# Refining a nanobody against a UbiC transcription regulator-associated protein

Target sequence: MAADSEGWGMGLQFEVVDLRTDLICASEMVEGAASPEEAARRVLGIDVFRSGKRQDLVARVYWQRRGEPKNMVRLYSRPYFQ

Starting nanobody: QVQLVESGGGMVQPGGSLRLSCAASGFTSDNGVLSWVRRAPGKGPEWVSYISFFFGSKDYADSVKGRFTISRDNAKNTLYLQMNSLKPEDTALYYCARSRRTRGPGSEAIWGQGTQVTVSS

A model of the two together, with the target as the first chain:
Amino acid sequence: MAADSEGWGMGLQFEVVDLRTDLICASEMVEGAASPEEAARRVLGIDVFRSGKRQDLVARVYWQRRGEPKNMVRLYSRPYFQ
Amino acid sequence: QVQLVESGGGMVQPGGSLRLSCAASGFTSDNGVLSWVRRAPGKGPEWVSYISFFFGSKDYADSVKGRFTISRDNAKNTLYLQMNSLKPEDTALYYCARSRRTRGPGSEAIWGQGTQVTVSS
């Protein structure tokens, strides 16, 4: 079954932008994740956190429910603990 | 085979504007991002901006925020960079690039040949 054919499927589509190179980023679509963190873990293969230092920024994740504003979060490879 | 060709570069005075274009040929409408990258004389490459394929999400380097605008026209398969309030430090060779995440480590990227922007009096 095509999960994203009309956006009416069982879950959200997440656009995960992988920032782990400073020069050119890349993206991947993820369907059916429960959260942007889960989507990013599937793409990046590492745990991610909602806060962190700029040097640990590894992804931006975008999603949009039908009829709502577009969302974005920044995700980090290490939590912000000094 | 995807090819990217930049155009729209030239000489302008400080405060001026230019619009760069990046024409894509071949298959380009799927996952990934389109980016602008610049290389100033004597410096390494610097990322400028991206626009993502699926949601059209955009981001900019701090040095150009508020002055540059990335956009695309899917019907023409063309990426644009509108550059306003140009400064001498914007002088560079500007490249467009298309990238997508591969299933292995890393990503695939295709580059244009670049278009020169020179900002000087």
């Amino acid at each position: 079954m095509a999960a994203d054919s009309e956006g009416w499927g069982m879950g959200l589509q997440f656009e995960v932008v992988d920032l782990r190179t400073d020069l050119i980023c890349a993206s991947e679509m993820v369907e059916g994740a429960a959260s942007p963190e889960e989507a990013a873990r599937r793409v990046l293969g590492i745990d991610v956190f909602r806060s962190g230092k700029r040097q640990d920024l590894v992804a931006r994740v975008y999603w949009q429910r039908r009829g709502e504003p577009k969302n974005m979060v920044r995700l980090y490879s290490r939590p912000y603990f000094q | 085979q995807v090819q990217l060709v930049e155009s729209g570069g030239g000489m302008v005075q400080p405060g001026g504007s230019l619009r760069l274009s990046c024409a894509a040929s071949g298959f380009t409408s799927d996952n990934g991002v389109l980016s602008w990258v610049r290389r100033a004389p004597g410096k390494g490459p610097e990322w400028v901006s991206y626009i993502s394929f699926f949601f059209g999400s955009k981001d900019y380097a701090d040095s150009v925020k508020g002055r540059f605008t990335i956009s695309r026209d899917n019907a023409k398969n063309t990426l644009y960079l509108q550059m306003n309030s140009l400064k001498p430090e914007d002088t560079a060779l500007y490249y467009c690039a298309r990238s997508r995440r591969t299933r292995g480590p890393g990503s695939e990227a295709i580059w244009g040949q670049g278009t020169q922007v020179t900002v000087s009096s």

The target is a UbiC transcription regulator-associated domain-containing protein from Devosiaceae. Residues are numbered sequentially along each chain, without an antibody scheme.

The site consists mostly of strands and loops. The binder's CDR2 faces target Glu15, Met29, Tyr62 and Lys70, while CDR1 and CDR3 meet the target strand running from Ile24 to Met29. Framework residues gather around target Leu23, in a loop.

Structures and outcomes alike come from predicting and scoring the interface, and no experiment confirms them. Each round makes one replacement in the working design, the best so far, and is judged against it.

## Val33→Asp

Binder Val33, in CDR1, rests against target Cys25 and Ala26. What happens when an acid takes its place?

Computed binding goes up, and Asp33 joins the working design. It keeps those contacts and adds hydrogen bonds to the backbone and side chain of target Ser27, which probably outweigh binder Gly32's lost bond to that serine.

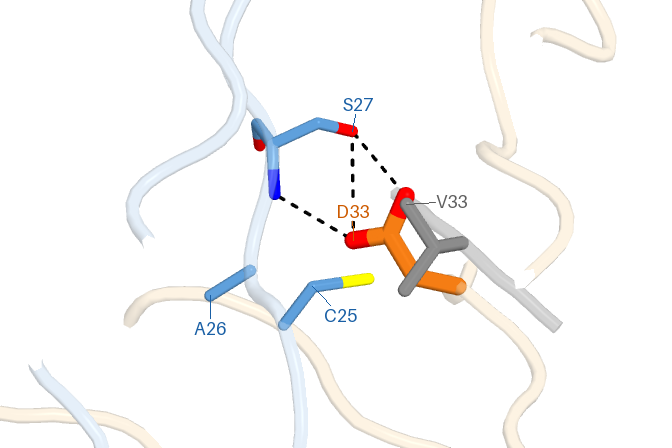
Val33→Asp, with the old side chain gray, the new one orange, and target Cys25, Ala26 and Ser27 blue. In every panel, a dashed line is a polar contact in that particular model; the discussion ignores those that don't recur across predictions.

## Phe54→Leu

In CDR2, binder Phe54 lies against target Glu15, Ser27, Glu28 and Met29, and its backbone hydrogen-bonds to Glu15. How does leucine compare?

The variant is a far poorer predicted binder. Leu54 touches only target Met29, and the backbone bond disappears. The smaller, branched side chain apparently cannot cover the surface that the flat ring spans.

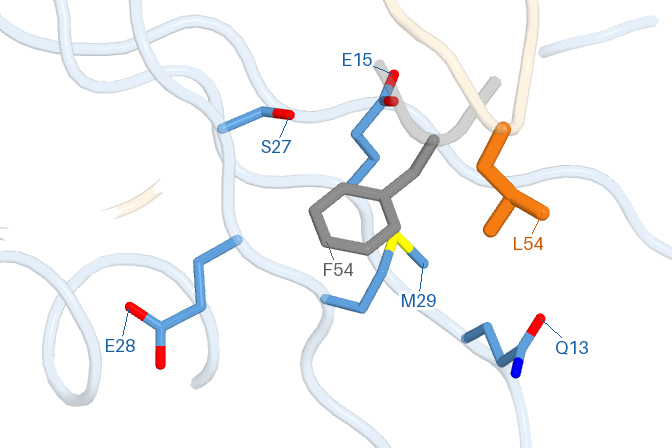
Phe54→Leu beside target Gln13, Glu15, Ser27, Glu28 and Met29.

## Ser35→Val

Binder Ser35, in CDR1, just grazes target Ile24 and Cys25. What does valine do beside these nonpolar neighbors?

It underperforms badly in silico. Val35 still only brushes the target, while salt bridges from binder Asp62 to target Arg54 and binder Arg101 to target Asp18 vanish. The added bulk may shift how the binder sits.

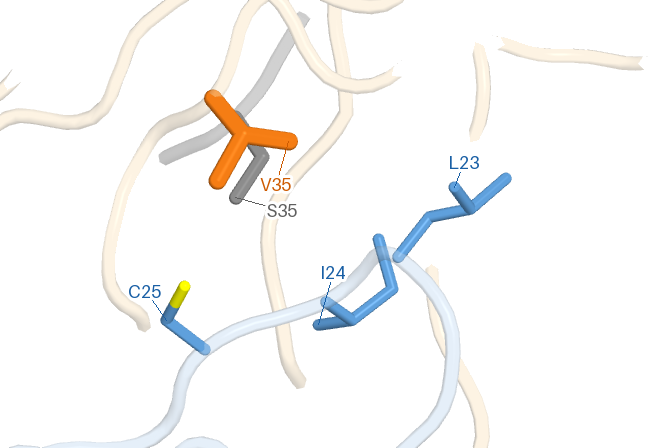
Ser35→Val near target Leu23, Ile24 and Cys25.

## Phe54→Tyr

Suppose binder Phe54 gains a hydroxyl on the ring that covers target Glu15 and Ser27 through Met29. What follows?

Computed binding goes down sharply. Tyr54 makes the same contacts, so these do not explain the drop. Changes nearby may contribute: binder Asp33 comes close to the like-charged target Glu15, and binder Ser57 loses its hydrogen bond to that glutamate.

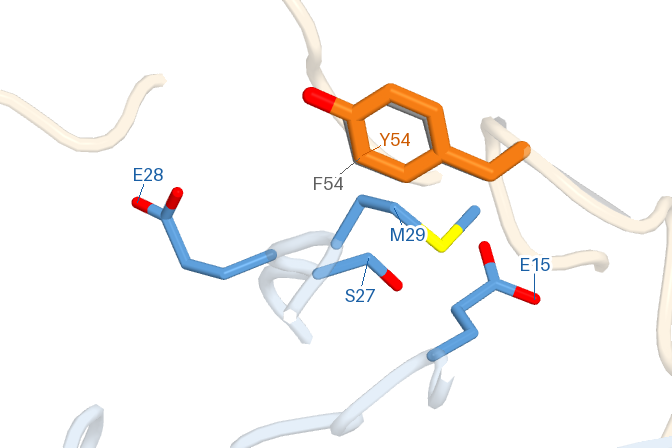
Phe54→Tyr with target Glu15, Ser27, Glu28 and Met29.

## Phe54→Glu

The target patch under binder Phe54 is largely polar, with Glu15, Ser27 and Glu28 alongside Met29. How does glutamate fare there?

It is inferior by the score, though less so than leucine or tyrosine, and Phe54 stays. Glu54 retains only target Met29. Losing the ring and placing an acid near the target's acids are both plausible costs.

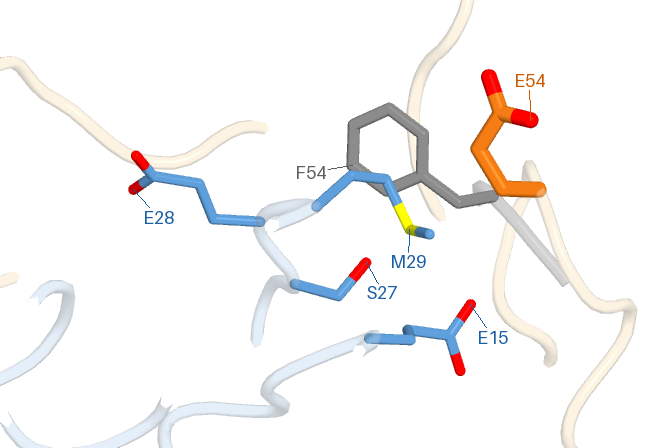
Phe54→Glu with target Glu15, Ser27, Glu28 and Met29.

## Ser52→Tyr

Binder Ser52, in CDR2, hydrogen-bonds to target Glu15. What if tyrosine carries the hydroxyl instead?

The replacement is predicted to be very harmful. No reliable arrangement of the complex emerges, so its contacts cannot be read. The position probably lacks room for a ring.

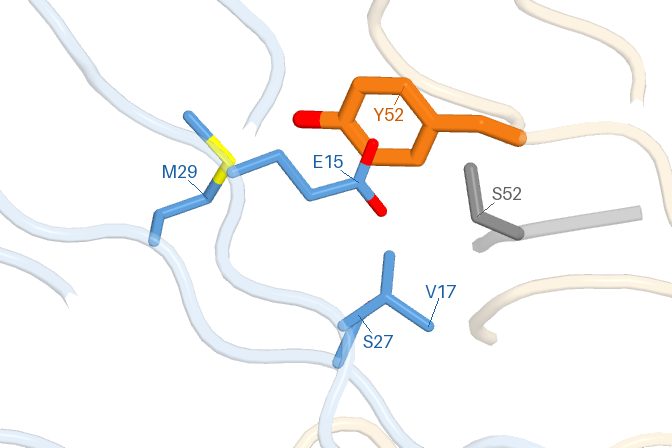
Ser52→Tyr with target Glu15, Val17, Ser27 and Met29.

## Ser52→Thr

And what if binder Ser52, bonded to target Glu15, gains just a methyl group?

The result is a better predicted binder, and Thr52 is carried forward. It preserves the hydrogen bond and also presses against Glu15. Binder Ser35 now engages target Ile24 and the Cys25 backbone, although binder Phe54 loses some packing. A snugger fit around the retained bond is the likely benefit.

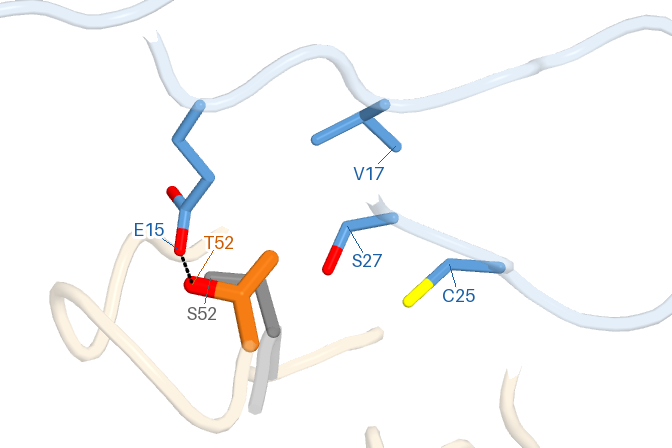
Ser52→Thr beside target Glu15, Val17, Cys25 and Ser27.

## Thr52→Asn

Binder Thr52 now both touches and hydrogen-bonds to target Glu15. Can asparagine, another hydrogen-bond donor, do that job?

It is far inferior by the score. The binder's placement becomes too uncertain to interpret, but the longer amide may not fit where a short hydroxyl does.

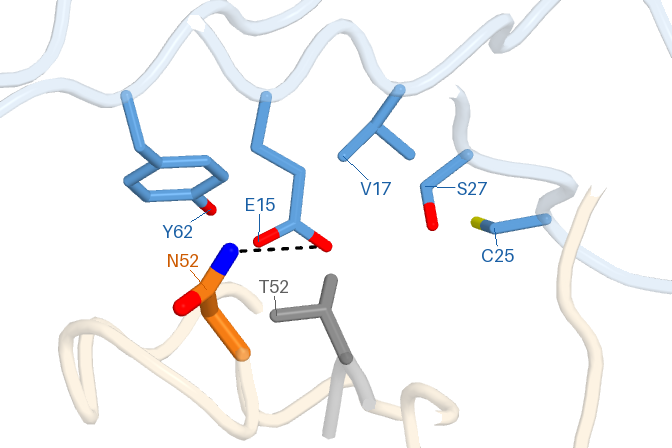
Thr52→Asn with target Glu15, Val17, Cys25, Ser27 and Tyr62.

## Ser57→Lys

Binder Ser57, in CDR2, leans on target Tyr62 and hydrogen-bonds to target Glu15 and Lys70. How does lysine behave between these opposite charges?

Computed binding goes down. Lys57 keeps only the Tyr62 contact, and binder Phe55 loses its backbone bond to target Lys70. The long side chain may crowd or repel that target lysine.

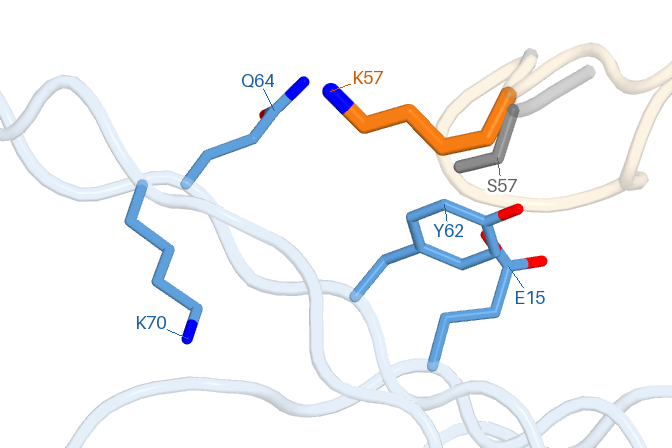
Ser57→Lys among target Glu15, Tyr62, Gln64 and Lys70.

## Ser57→Gly

What happens if glycine removes the side chain with which binder Ser57 meets target Glu15, Tyr62 and Lys70?

The replacement is predicted to be harmless, but brings no gain, so Ser57 remains. Gly57 lacks the hydrogen bonds and scarcely reaches the target. Those bonds may be worth little, or new packing, such as binder Thr52 against target Tyr62, may compensate.

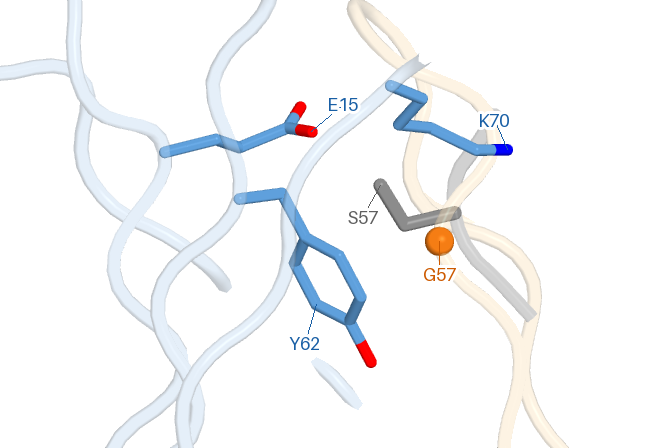
Ser57→Gly near target Glu15, Tyr62 and Lys70.

## Phe55→Lys

Binder Phe55, in CDR2, nestles among target Gln13, Glu15, Met29 and Tyr62, with backbone bonds to target Glu15 and Lys70. What does trading its ring for a positive charge do?

The variant underperforms in silico. Lys55 gains a hydrogen bond to target Gln13 but loses hold of Tyr62 and Lys70. Aromatic packing seems more valuable here than a charge opposite to Glu15's.

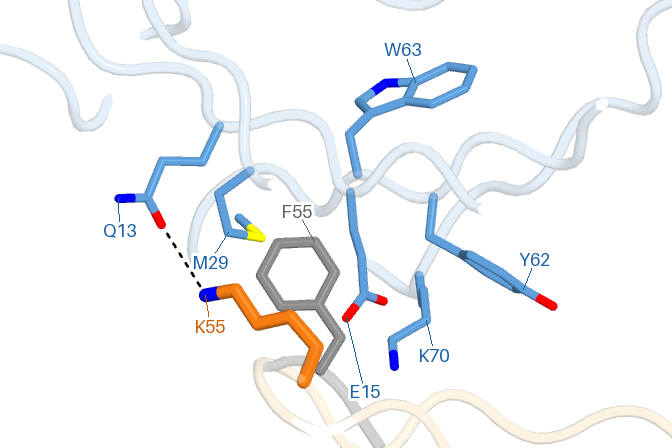
Phe55→Lys among target Gln13, Glu15, Met29, Tyr62 and Lys70.

## Thr52→Val

Valine resembles binder Thr52 in shape, with a methyl in place of the hydroxyl that bonds to target Glu15. Does the difference matter?

Computed binding falls steeply. Val52 sits against target Glu15 and Tyr62 without a hydrogen bond, and binder Ser57 also loses its bond to Glu15. Since size hardly changes, the likely cost is covering a carboxylate without giving it a polar partner.

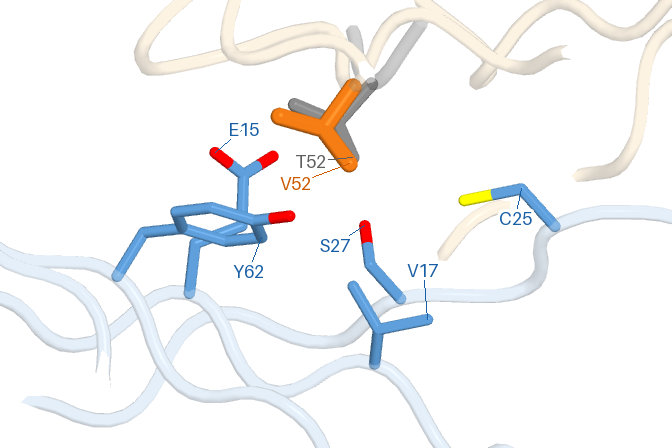
Thr52→Val with target Glu15, Val17, Cys25, Ser27 and Tyr62.

## Gly56→Arg

Binder Gly56, in CDR2, makes only glancing contact with target Glu15 and Lys70. What comes of putting arginine here?

Computed binding is about unchanged, and the working design keeps glycine. Arg56 is just as loosely engaged and forms no salt bridge, which suggests that its side chain points toward solvent.

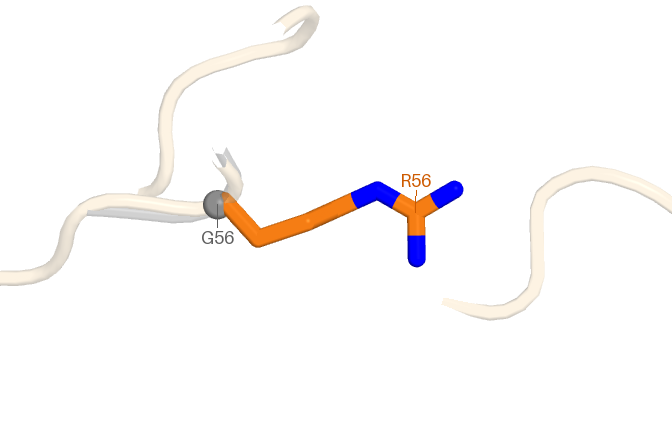
Gly56→Arg, with no target residue near enough to draw.

## Asp33→Thr

Binder Asp33 touches target Cys25 and hydrogen-bonds to Ser27 on the same strand. How does a neutral polar residue compare?

Threonine gives a poorer predicted binder. Thr33 bonds to the target Cys25 backbone instead, while binder Ser35 loses its own bond there. Binder Gly32 regains its link to target Ser27, but aspartate's direct hold on that serine appears preferable.

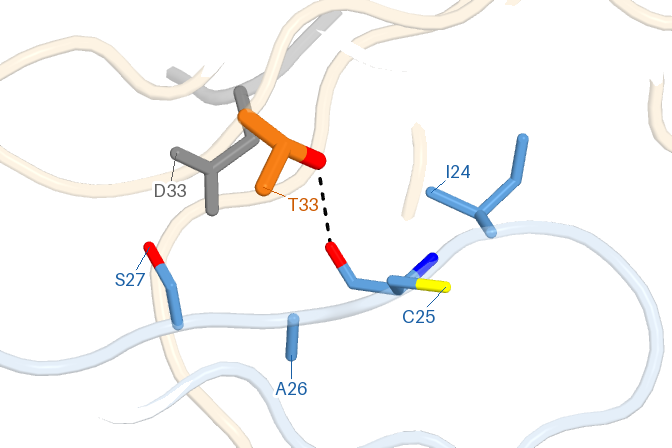
Asp33→Thr along target Ile24, Cys25, Ala26 and Ser27.

## Ser57→Trp

Binder Ser57 lies against the ring of target Tyr62 while bonding to target Glu15 and Lys70. What would a large aromatic do?

It is predicted to be strongly harmful. Trp57 contacts the same residues without the hydrogen bonds, and binder Phe55 parts from target Tyr62. Because glycine is tolerated and lysine is not, bulk is a likelier cause than the missing bonds.

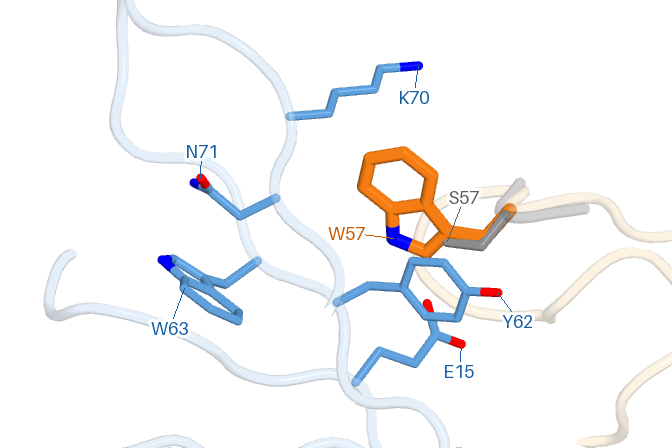
Ser57→Trp among target Glu15, Tyr62, Trp63, Lys70 and Asn71.

## Ser107→Ile

Over in CDR3, binder Ser107 skims target Thr21, Ile24 and Ala26. How does a larger, nonpolar side chain fare?

It outperforms serine in silico, and Ile107 enters the working design. It settles against those same residues, probably shielding a largely nonpolar patch from water. Elsewhere, binder Phe54 regains its broader packing, while binder Ser35 lets go of target Ile24 and Cys25.

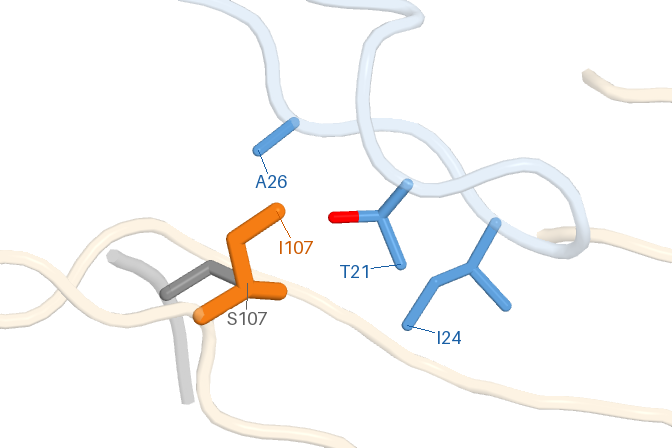
Ser107→Ile beside target Thr21, Ile24 and Ala26.

## Ala109→Met

Binder Ala109, also in CDR3, hardly reaches target Ile24. What does methionine's extra length bring?

Computed binding goes down. Met109 does lie against Ile24, and no other contact changes, so the contacts leave this result unexplained. Confining a flexible side chain could be one cost.

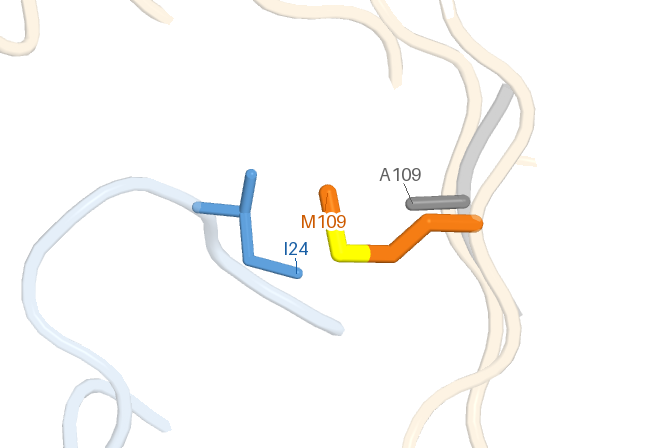
Ala109→Met beside target Ile24.

## Ser29→Phe

Binder Ser29, in CDR1, has no consistent contact with the target. Does phenylalanine change the picture?

The two designs are about level by the score, so serine stays. Phe29 finds no lasting partner either, presumably because it lies outside the interface.

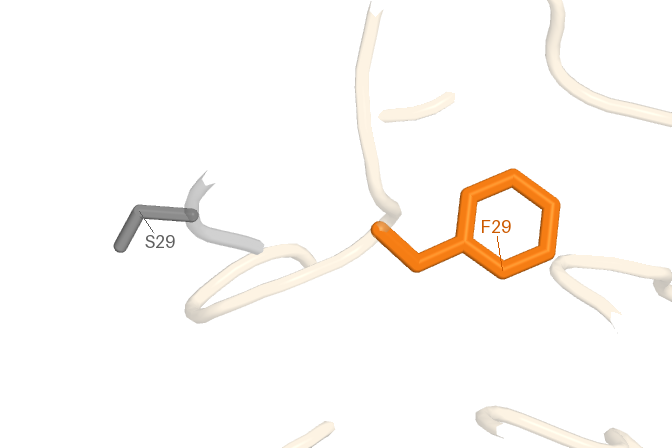
Ser29→Phe, with the old binder laid onto the new pose and no target residue near enough to draw.

## The design with Val33→Asp, Ser52→Thr and Ser107→Ile

The best design overall: QVQLVESGGGMVQPGGSLRLSCAASGFTSDNGDLSWVRRAPGKGPEWVSYITFFFGSKDYADSVKGRFTISRDNAKNTLYLQMNSLKPEDTALYYCARSRRTRGPGIEAIWGQGTQVTVSS

With these three replacements, it is a far better predicted binder than the starting nanobody, and its interface is modelled with confidence.

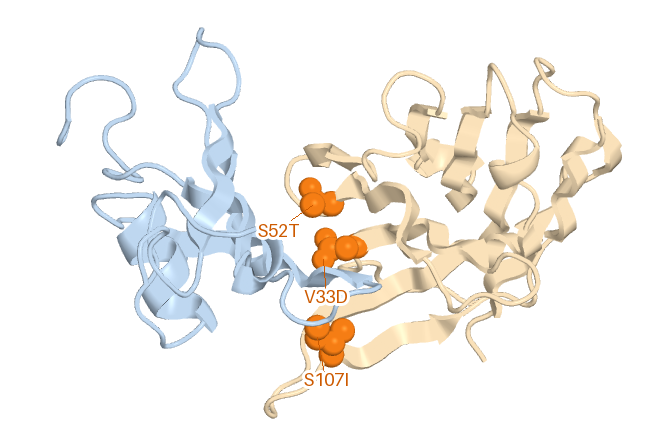
The whole final complex, with the target pale blue, the binder pale orange, and binder Asp33, Thr52 and Ile107 as orange spheres.

## What does this target want from a binder?

The predictions favor a close-fitting CDR2 around target Glu15. Binder position 52 does best with a small hydroxyl-bearing side chain, threonine ahead of serine. Phenylalanine beats every alternative tried at binder positions 54 and 55, and position 57 should stay small.

Along the target's Ile24 to Met29 strand, they favor binder Asp33 for hydrogen bonding to target Ser27, and nonpolar binder Ile107 over target Ile24, Ala26 and nearby Thr21. Other modelled contacts go untested in these rounds: binder Val37, Pro45 and Trp47 surround target Leu23, binder Asp59 pairs with target Arg60, and binder Arg101 pairs with target Asp18 and Glu28.

In the binder, the predictions argue against bulk at 52 or 57, losing the hydroxyl at 52, adding one to the ring at 54, and placing valine at 35 or methionine at 109. Arginine at 56 and phenylalanine at 29 make little difference. Enlarging a loosely engaged side chain raises computed binding at 107 yet lowers it at 35 and 109, so each apparent gap needs its own test.